The binder covered a surface of β-strands and adjoining loops on a nuclease from Roseobacteraceae, where nonpolar side chains lay among acidic and basic ones. All structures and binding outcomes described here were computed, not measured, and however reasonable they look, they remain predictions.

Target sequence: MIRLAICLALFATAAQAQVHVRDADTIVVDGTPVRLNGVDAPELGTRSGQNAKRWMVNFLRDKSVDCKLNGERTYDRWVGTCLANGQDIGAAVIAAGHALDCARYSGGRYKKYETPAAKSRLKRASYCR

Starting design, a minibinder of 85 residues: ENYKPKLEIFLRGGKNAIVLILERDGKRYIIEAPKDKPSEKAIELAAKFMRLVSKYKPISDEELEKGIKELEKYGFEVEEEEVKR

Here is the predicted structure of the unmutated complex.
């Protein structure tokens, strides 16, 4: 007698949470664009911006990302602070030399992570001073 | 002092989760957005609620209940629990 077995365990992976990197200060979490609060990353159209995006893609690979939104929106993005495996992503990208602190929005929270090389190589946006 | 709600988006598990967590007077309110309605509208309502409860002085019980009722009308589900220190 052939018994029909219910095998529902086969495809549990396709619905996993997805993180997409737009650039080094903007990530898309389950389809919601999040602007990393207090992070001043180079524009994507520059080599520094391309390098920063590549770093972020590699940094976030295989990590759990959680975001806290502060209720502000800029264009299609919600402003927030995100953790990757419990590590502040904004702190990590700045410590890696790929971004600078944006004190107007961070209150200076990330300044201690800035590297000397990044400060001399990157131009801080005027609205971040 | 640190009386303010949170919006949380859970990135693992494959579901968009917009959750407000409010702690007040020894209670925790867990307010979760409906997953079968547009996330953008839900986040807008959550942000409006956040502004309501984040004023410089404590919101009254009546104001809080009214704010929660507005979220429930949209489909947010609210759980209350006691906070033990």
């Amino acid at each position: 007698m052939i018994r029909l077995a219910i095998c529902l365990a086969l495809f549990a992976t396709a619905a996993q949470a997805q993180v997409h990197v737009r650039d080094a200060d903007t990530i898309v979490v389950d389809g919601t664009p999040v602007r990393l609060n207090g992070v001043d990353a180079p524009e994507l159209g520059t080599r520094s911006g391309q390098n920063a995006k590549r770093w972020m893609v590699n940094f976030l690979r295989d990590k759990s990302v959680d975001c806290k939104l502060n209720g502000e929106r800029t264009y299609d993005r919600w402003v927030g602070t995100c953790l990757a495996n419990g590590q502040d992503i904004g702190a990590a990208v700045i410590a890696a030399g790929h971004a600078l602190d944006c004190a107007r929005y961070s209150g200076g929270r990330y300044k201690k992570y800035e590297t000397p090389a990044a400060k001399s190589r990157l131009k801080r946006a005027s609205y971040c001073r | 002092e640190n009386y303010k709600p949170k919006l949380e988006i859970f990135l693992r598990g494959g579901k968009n989760a917009i959750v407000l967590i409010l702690e007040r007077d020894g209670k925790r309110y867990i307010i979760e957005a409906p997953k079968d309605k547009p996330s953008e509208k839900a986040i807008e309502l959550a942000a409006k609620f956040m502004r309501l409860v984040s004023k410089y002085k404590p919101i009254s019980d009546e104001e809080l209940e009214k704010g929660i009722k507005e979220l429930e009308k949209y489909g947010f589900e609210v759980e209350e629990e006691e906070v033990k220190r």

The site took in the target strand from Val65 to Leu69, the loop residues Ser64, Asn70 and Gly71 on either side of it, and Val29, Asp30, Thr32, Val34, Arg73 and Trp78. In the starting design, Ile9 in the binder's first strand rested on target Leu69. The binder's first helix set Ile43 against target Thr32 and Trp78, Ala47 against Gly71 and Trp78, and Met50 against Asn70. From the same helix, Glu40 and Glu44 formed salt bridges with target Arg73, and Glu44 also leaned on Trp78. Each step made one or more swaps in the template, meaning the best binder up to that point, and was compared with it.

The first step combined L11R in the first strand, G14K in the following loop and L64I in the second helix. It scored far below the template. Binder Leu11 had only grazed target Val65 and Asp66, Gly14 had brushed target Ala15 to Ala17, and Leu64 had made no lasting contact. The variant could not be placed on the target with confidence, so there were no new contacts to show which swap was responsible.

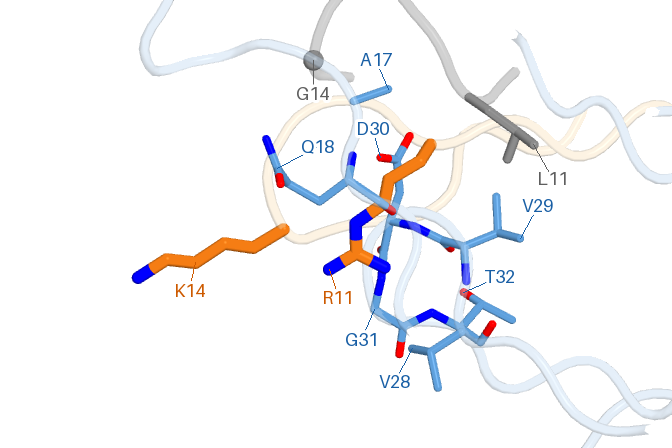
L11R and G14K near target Ala17, Val29 and Asp30, with old side chains in gray, new ones in orange and target residues in blue. Dashes in these pictures mark polar contacts in a single prediction; the text goes by what most predictions agree on, which may be fewer bonds.

Step two made L11Y alone, which was predicted to be very harmful. The leucine's light contact with target Val65 and Asp66 gave little warning of this, yet the tyrosine variant had no reliable bound arrangement. A large ring with a polar tip may have been a poor fit at this strand position.

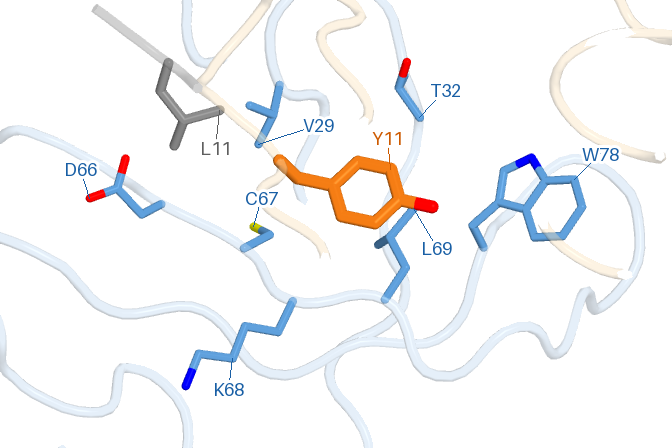
L11Y overlaid on the template's pose, with target Val29, Thr32, Cys67 and Leu69.

Step three paired L11F with N16T in the second strand, and ranked far lower. Binder Asn16 had been in marginal contact with target Asp30, and neither new residue could be assigned a partner. Phenylalanine lacks tyrosine's hydroxyl, so the result fitted the idea that the ring itself was unwelcome, although N16T may have contributed.

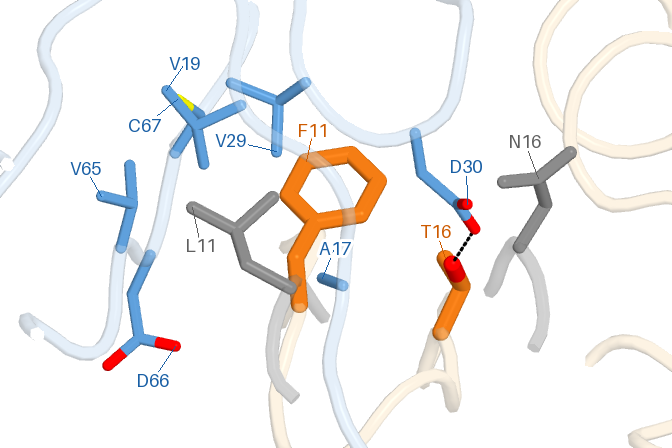
L11F and N16T with target Val29, Asp30, Val65 and Asp66.

With I9F, E40L and E44K, step four was much less likely to bind, by the model. The template had used Ile9 to cover target Leu69 and both glutamates to pair with target Arg73, whereas the variant's position was uncertain. Leucine cannot form a salt bridge and lysine would tend to repel arginine, so lost charge pairing was a plausible cause, though inseparable from the added bulk at binder position 9.

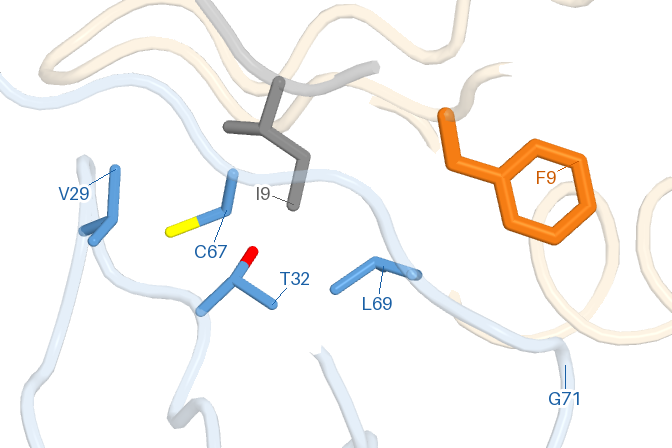
I9F overlaid on the template's pose, with target Val29, Thr32 and Leu69.

Step five brought together I9E, the loop swap P34V and S54N in the first helix. It ranked far worse, and no dependable complex emerged. Of the three original residues, only Ile9 had steadily touched the target. Putting a carboxylate against nonpolar target Leu69 was probably costly, but the other swaps could have affected the binder's own fold.

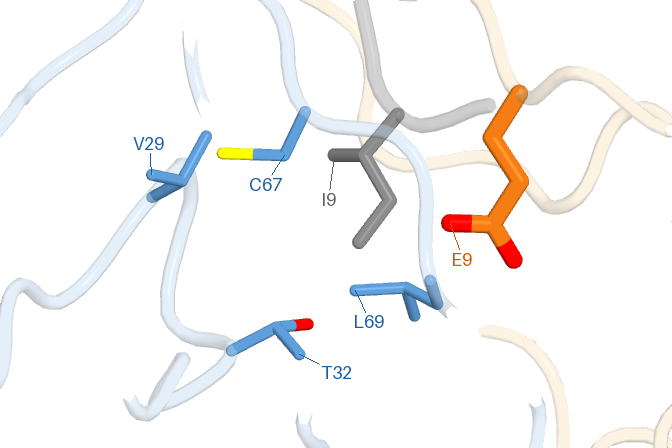
I9E overlaid on the template's pose, with target Thr32, Cys67 and Leu69.

L11Q, G14T and A47P made up step six, which scored far below the template. Binder Ala47 had sat against target Gly71 and Trp78, and the variant offered no trustworthy contacts for comparison. Proline tends to break a helix, and glutamine made position 11 polar. Either change, or the loss of the flexible loop glycine, could have done the damage.

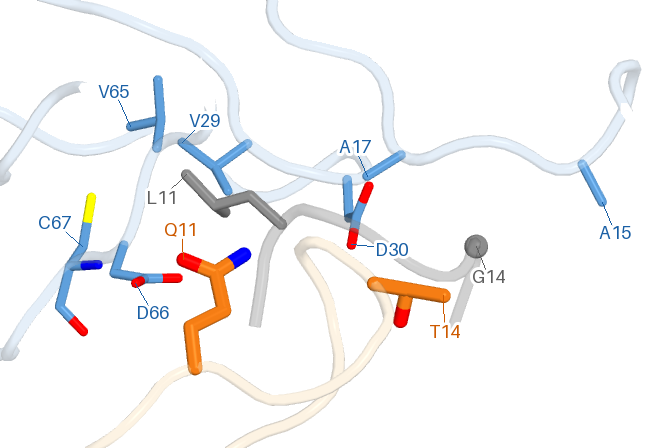
L11Q and G14T overlaid on the template's pose, with target Ala15, Ala17, Val65 and Asp66.

Step seven tried L11V with G14I and ranked much lower. The faint contacts of binder Leu11 and Gly14 gave way to an unresolved interface. Valine kept position 11 nonpolar but may have been too short, or isoleucine may have hindered a turn that glycine made easily. The starting design was still the template.

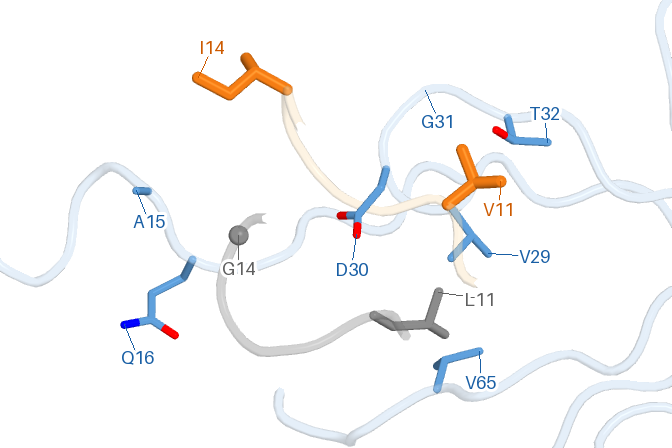
L11V and G14I overlaid on the template's pose, with target Ala15, Gln16, Val29 and Val65.

Step eight combined I9L, G14K and I43L. It ranked better, and all three swaps were carried forward. Binder Leu9 kept the packing against target Leu69 and added a hydrogen bond between their backbones. Lys14 lay against target Ser64, Leu43 touched Trp78 but for now not Thr32, and the unchanged binder Glu8 gained a salt bridge with target Lys68.

In this new template, binder Leu11 nestled against target Val29, Thr32 and Leu69, and its backbone hydrogen-bonded to that of Cys67. Such bonds suggested that the binder's first strand had paired with the target strand, as neighbors do in a β-sheet. Leucine branches farther from the backbone than isoleucine, which may have eased the fit, but no single swap could be credited.

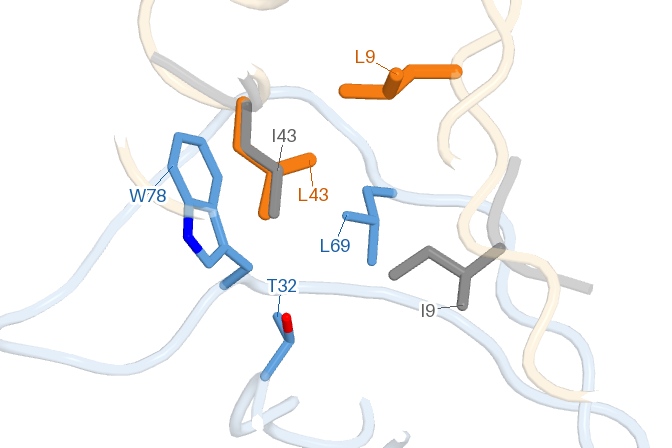
I9L and I43L with target Thr32, Leu69 and Trp78, the earlier binder overlaid on the new pose.

Step nine, L9E with L11I, was predicted to be very harmful. Both leucines had supplied nonpolar packing as well as backbone hydrogen bonds, and without them no convincing complex formed. A charge beside target Leu69 was again a suspect, as was the branch next to the backbone that isoleucine shares with the valine tried earlier at binder position 11.

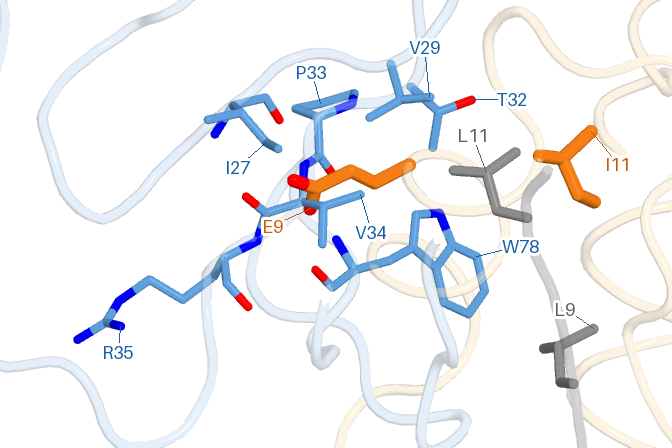
L11I and L9E overlaid on the template's pose, with target Val29, Thr32, Val34 and Trp78.

In step ten, L9N and L43A ranked far worse than the template. Binder Leu9 had covered target Leu69 and Leu43 had covered Trp78, while the variant's contacts could not be established. A polar asparagine and a small alanine probably removed too much nonpolar surface between them.

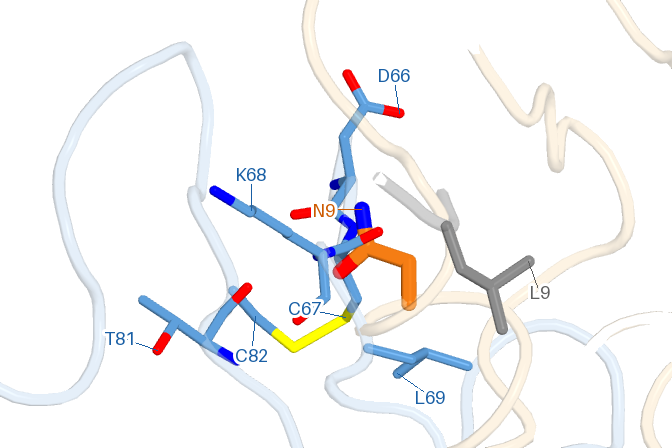
L9N overlaid on the template's pose, with target Cys67, Lys68 and Leu69.

Step eleven made the single swap E77K in the binder's fourth strand. It scored above the template and was kept. Neither the glutamate nor the lysine held a steady contact with the target, so the interface did not explain the gain. The charge reversal may have acted through the binder's own stability or its overall charge.

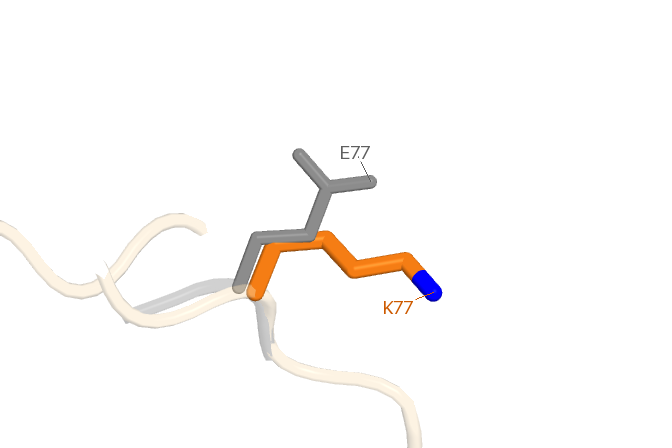
E77K, with no target residue close enough to be drawn.

Step twelve joined Y3E, in a loop near the binder's N-terminus, to N16H. The design ranked higher and became the template. Binder Asn16 had by then been resting against target Asp30, and His16 kept that contact while adding a hydrogen bond to it. A histidine ring can donate such a bond to a carboxylate, which made it a likely source of the gain. Position 3 had no regular target partner before or after, but an indirect effect could not be excluded.

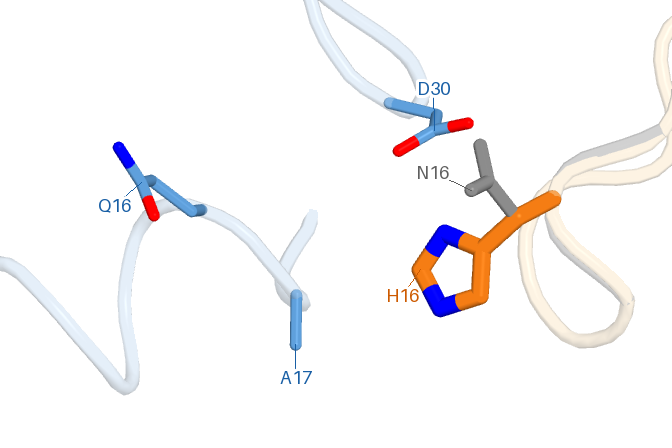
N16H with target Gln16, Ala17 and Asp30.

The loop swap K35Y, in step thirteen, ranked lower and was dropped. Neither side chain engaged the target consistently, so the contacts left this loss unexplained.

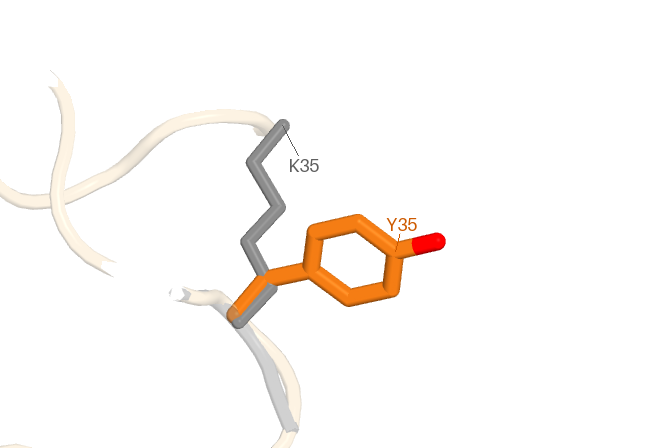
K35Y, with the earlier binder overlaid on the new pose and no target residue near enough to show.

Step fourteen introduced L9Q, L11F and L43R, and by the model it was far less likely to bind. In the template these leucines together covered target Val29, Thr32, Leu69 and Trp78, with Leu43 now reaching Thr32 as well. The variant found no clear position. An amide, a large ring and a positive charge could each have disturbed this largely nonpolar patch.

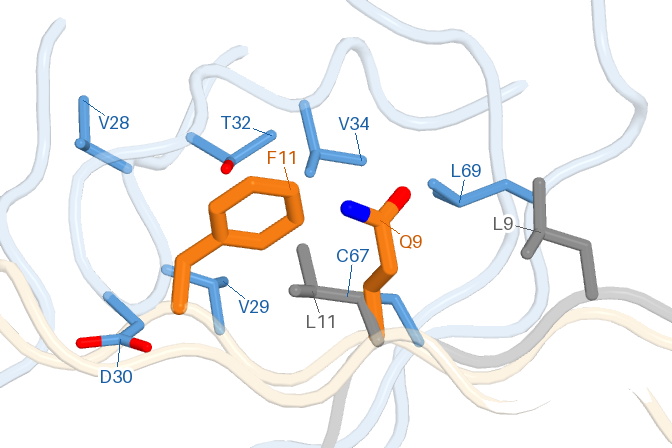
L11F and L9Q overlaid on the template's pose, with target Val29, Thr32, Cys67 and Leu69.

Step fifteen, L9A with M50S, scored far below the template. Binder Leu9 had lain against target Leu69 and Met50 against Asn70, and the trimmed design could not be placed reliably. Alanine can make the same backbone hydrogen bonds as leucine, so the loss suggested that side-chain bulk mattered at one or both positions.

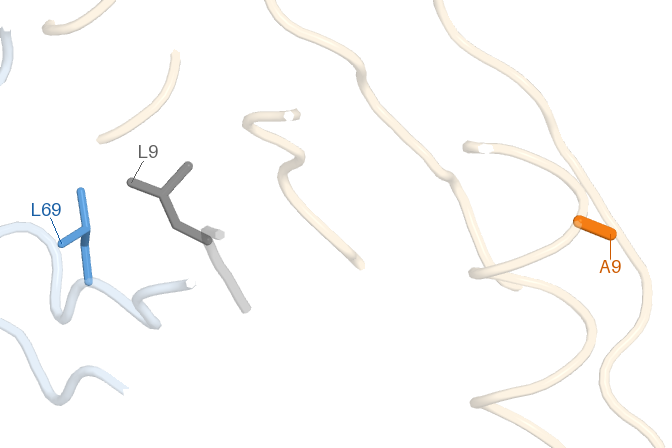
L9A overlaid on the template's pose, beside target Leu69.

Step sixteen made two loop swaps, K14D and D25N. The pair was predicted to be helpful and entered the template. Binder Lys14 had touched target Ser64, whereas Asp14 sat close to target Asp66, a meeting of like charges that would normally be unfavorable. Position 25 had no stable target contact in either form. The contacts therefore did not account for the gain, and neither swap was tested alone.

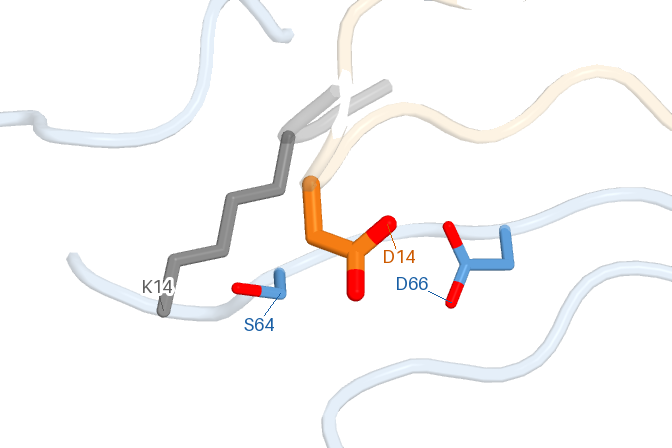
K14D with target Ser64 and Asp66.

Step seventeen made D14N, which ranked about level with the template and was not adopted. Binder Asn14 removed the like charge near target Asp66, and it both touched and hydrogen-bonded to Ser64. Since these tidier contacts made no clear difference, the repulsion was perhaps mild, or offset by something else.

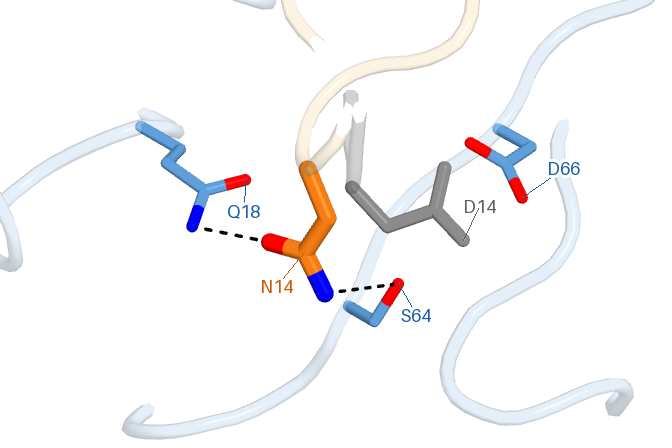
D14N with target Gln18, Ser64 and Asp66.

The best design overall was the one from step sixteen. It carried Y3E, I9L, G14D, N16H, D25N, I43L and E77K relative to the start, ranked far better than the start, and had a confidently predicted interface.

Final sequence: ENEKPKLELFLRGDKHAIVLILERNGKRYIIEAPKDKPSEKALELAAKFMRLVSKYKPISDEELEKGIKELEKYGFKVEEEEVKR

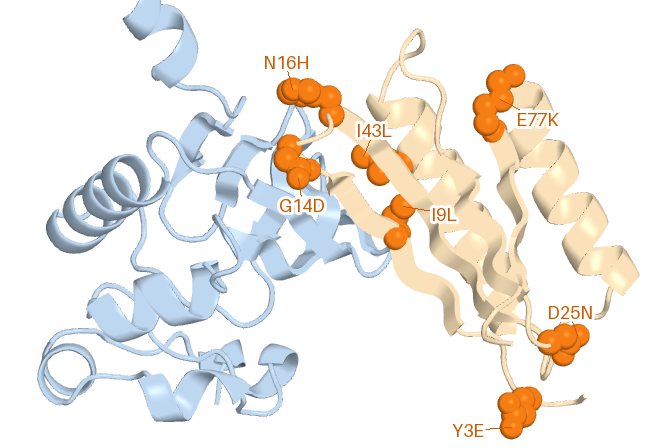
The whole final complex, with the target in pale blue, the binder in pale orange and side chains that differ from the start as orange spheres.

Against this target, the predictions favored a binder strand and loop running along target Val65 to Leu69, with backbone hydrogen bonds from binder Leu9 to Leu69, Leu11 to Cys67, and Gly13 to Val65 and Asp66. Leucine was the favored side chain at both 9 and 11. Every variant that replaced either leucine ranked far lower, although only L11Y was tested alone. Around them, binder Glu8 and Phe10 met target Lys68, Arg12 formed a salt bridge with Asp66, and His16 hydrogen-bonded to Asp30. Binder position 14 accepted aspartate and asparagine about equally.

On the binder's first helix, the favored arrangement had acidic residues at 40 and 44 for target Arg73, leucine at 43 for Thr32 and Trp78, a small alanine at 47 for Gly71 and Trp78, and methionine at 50 for Asn70. Residues away from the interface counted too, with lysine preferred over glutamate at binder position 77 and over tyrosine at 35. Mostly on the evidence of combined swaps, the predictions argued against aromatic, polar, charged or shortened side chains at 9 and 11, isoleucine at 11, alanine or arginine at 43, proline at 47, serine at 50, and giving up the acidic pair that faced target Arg73.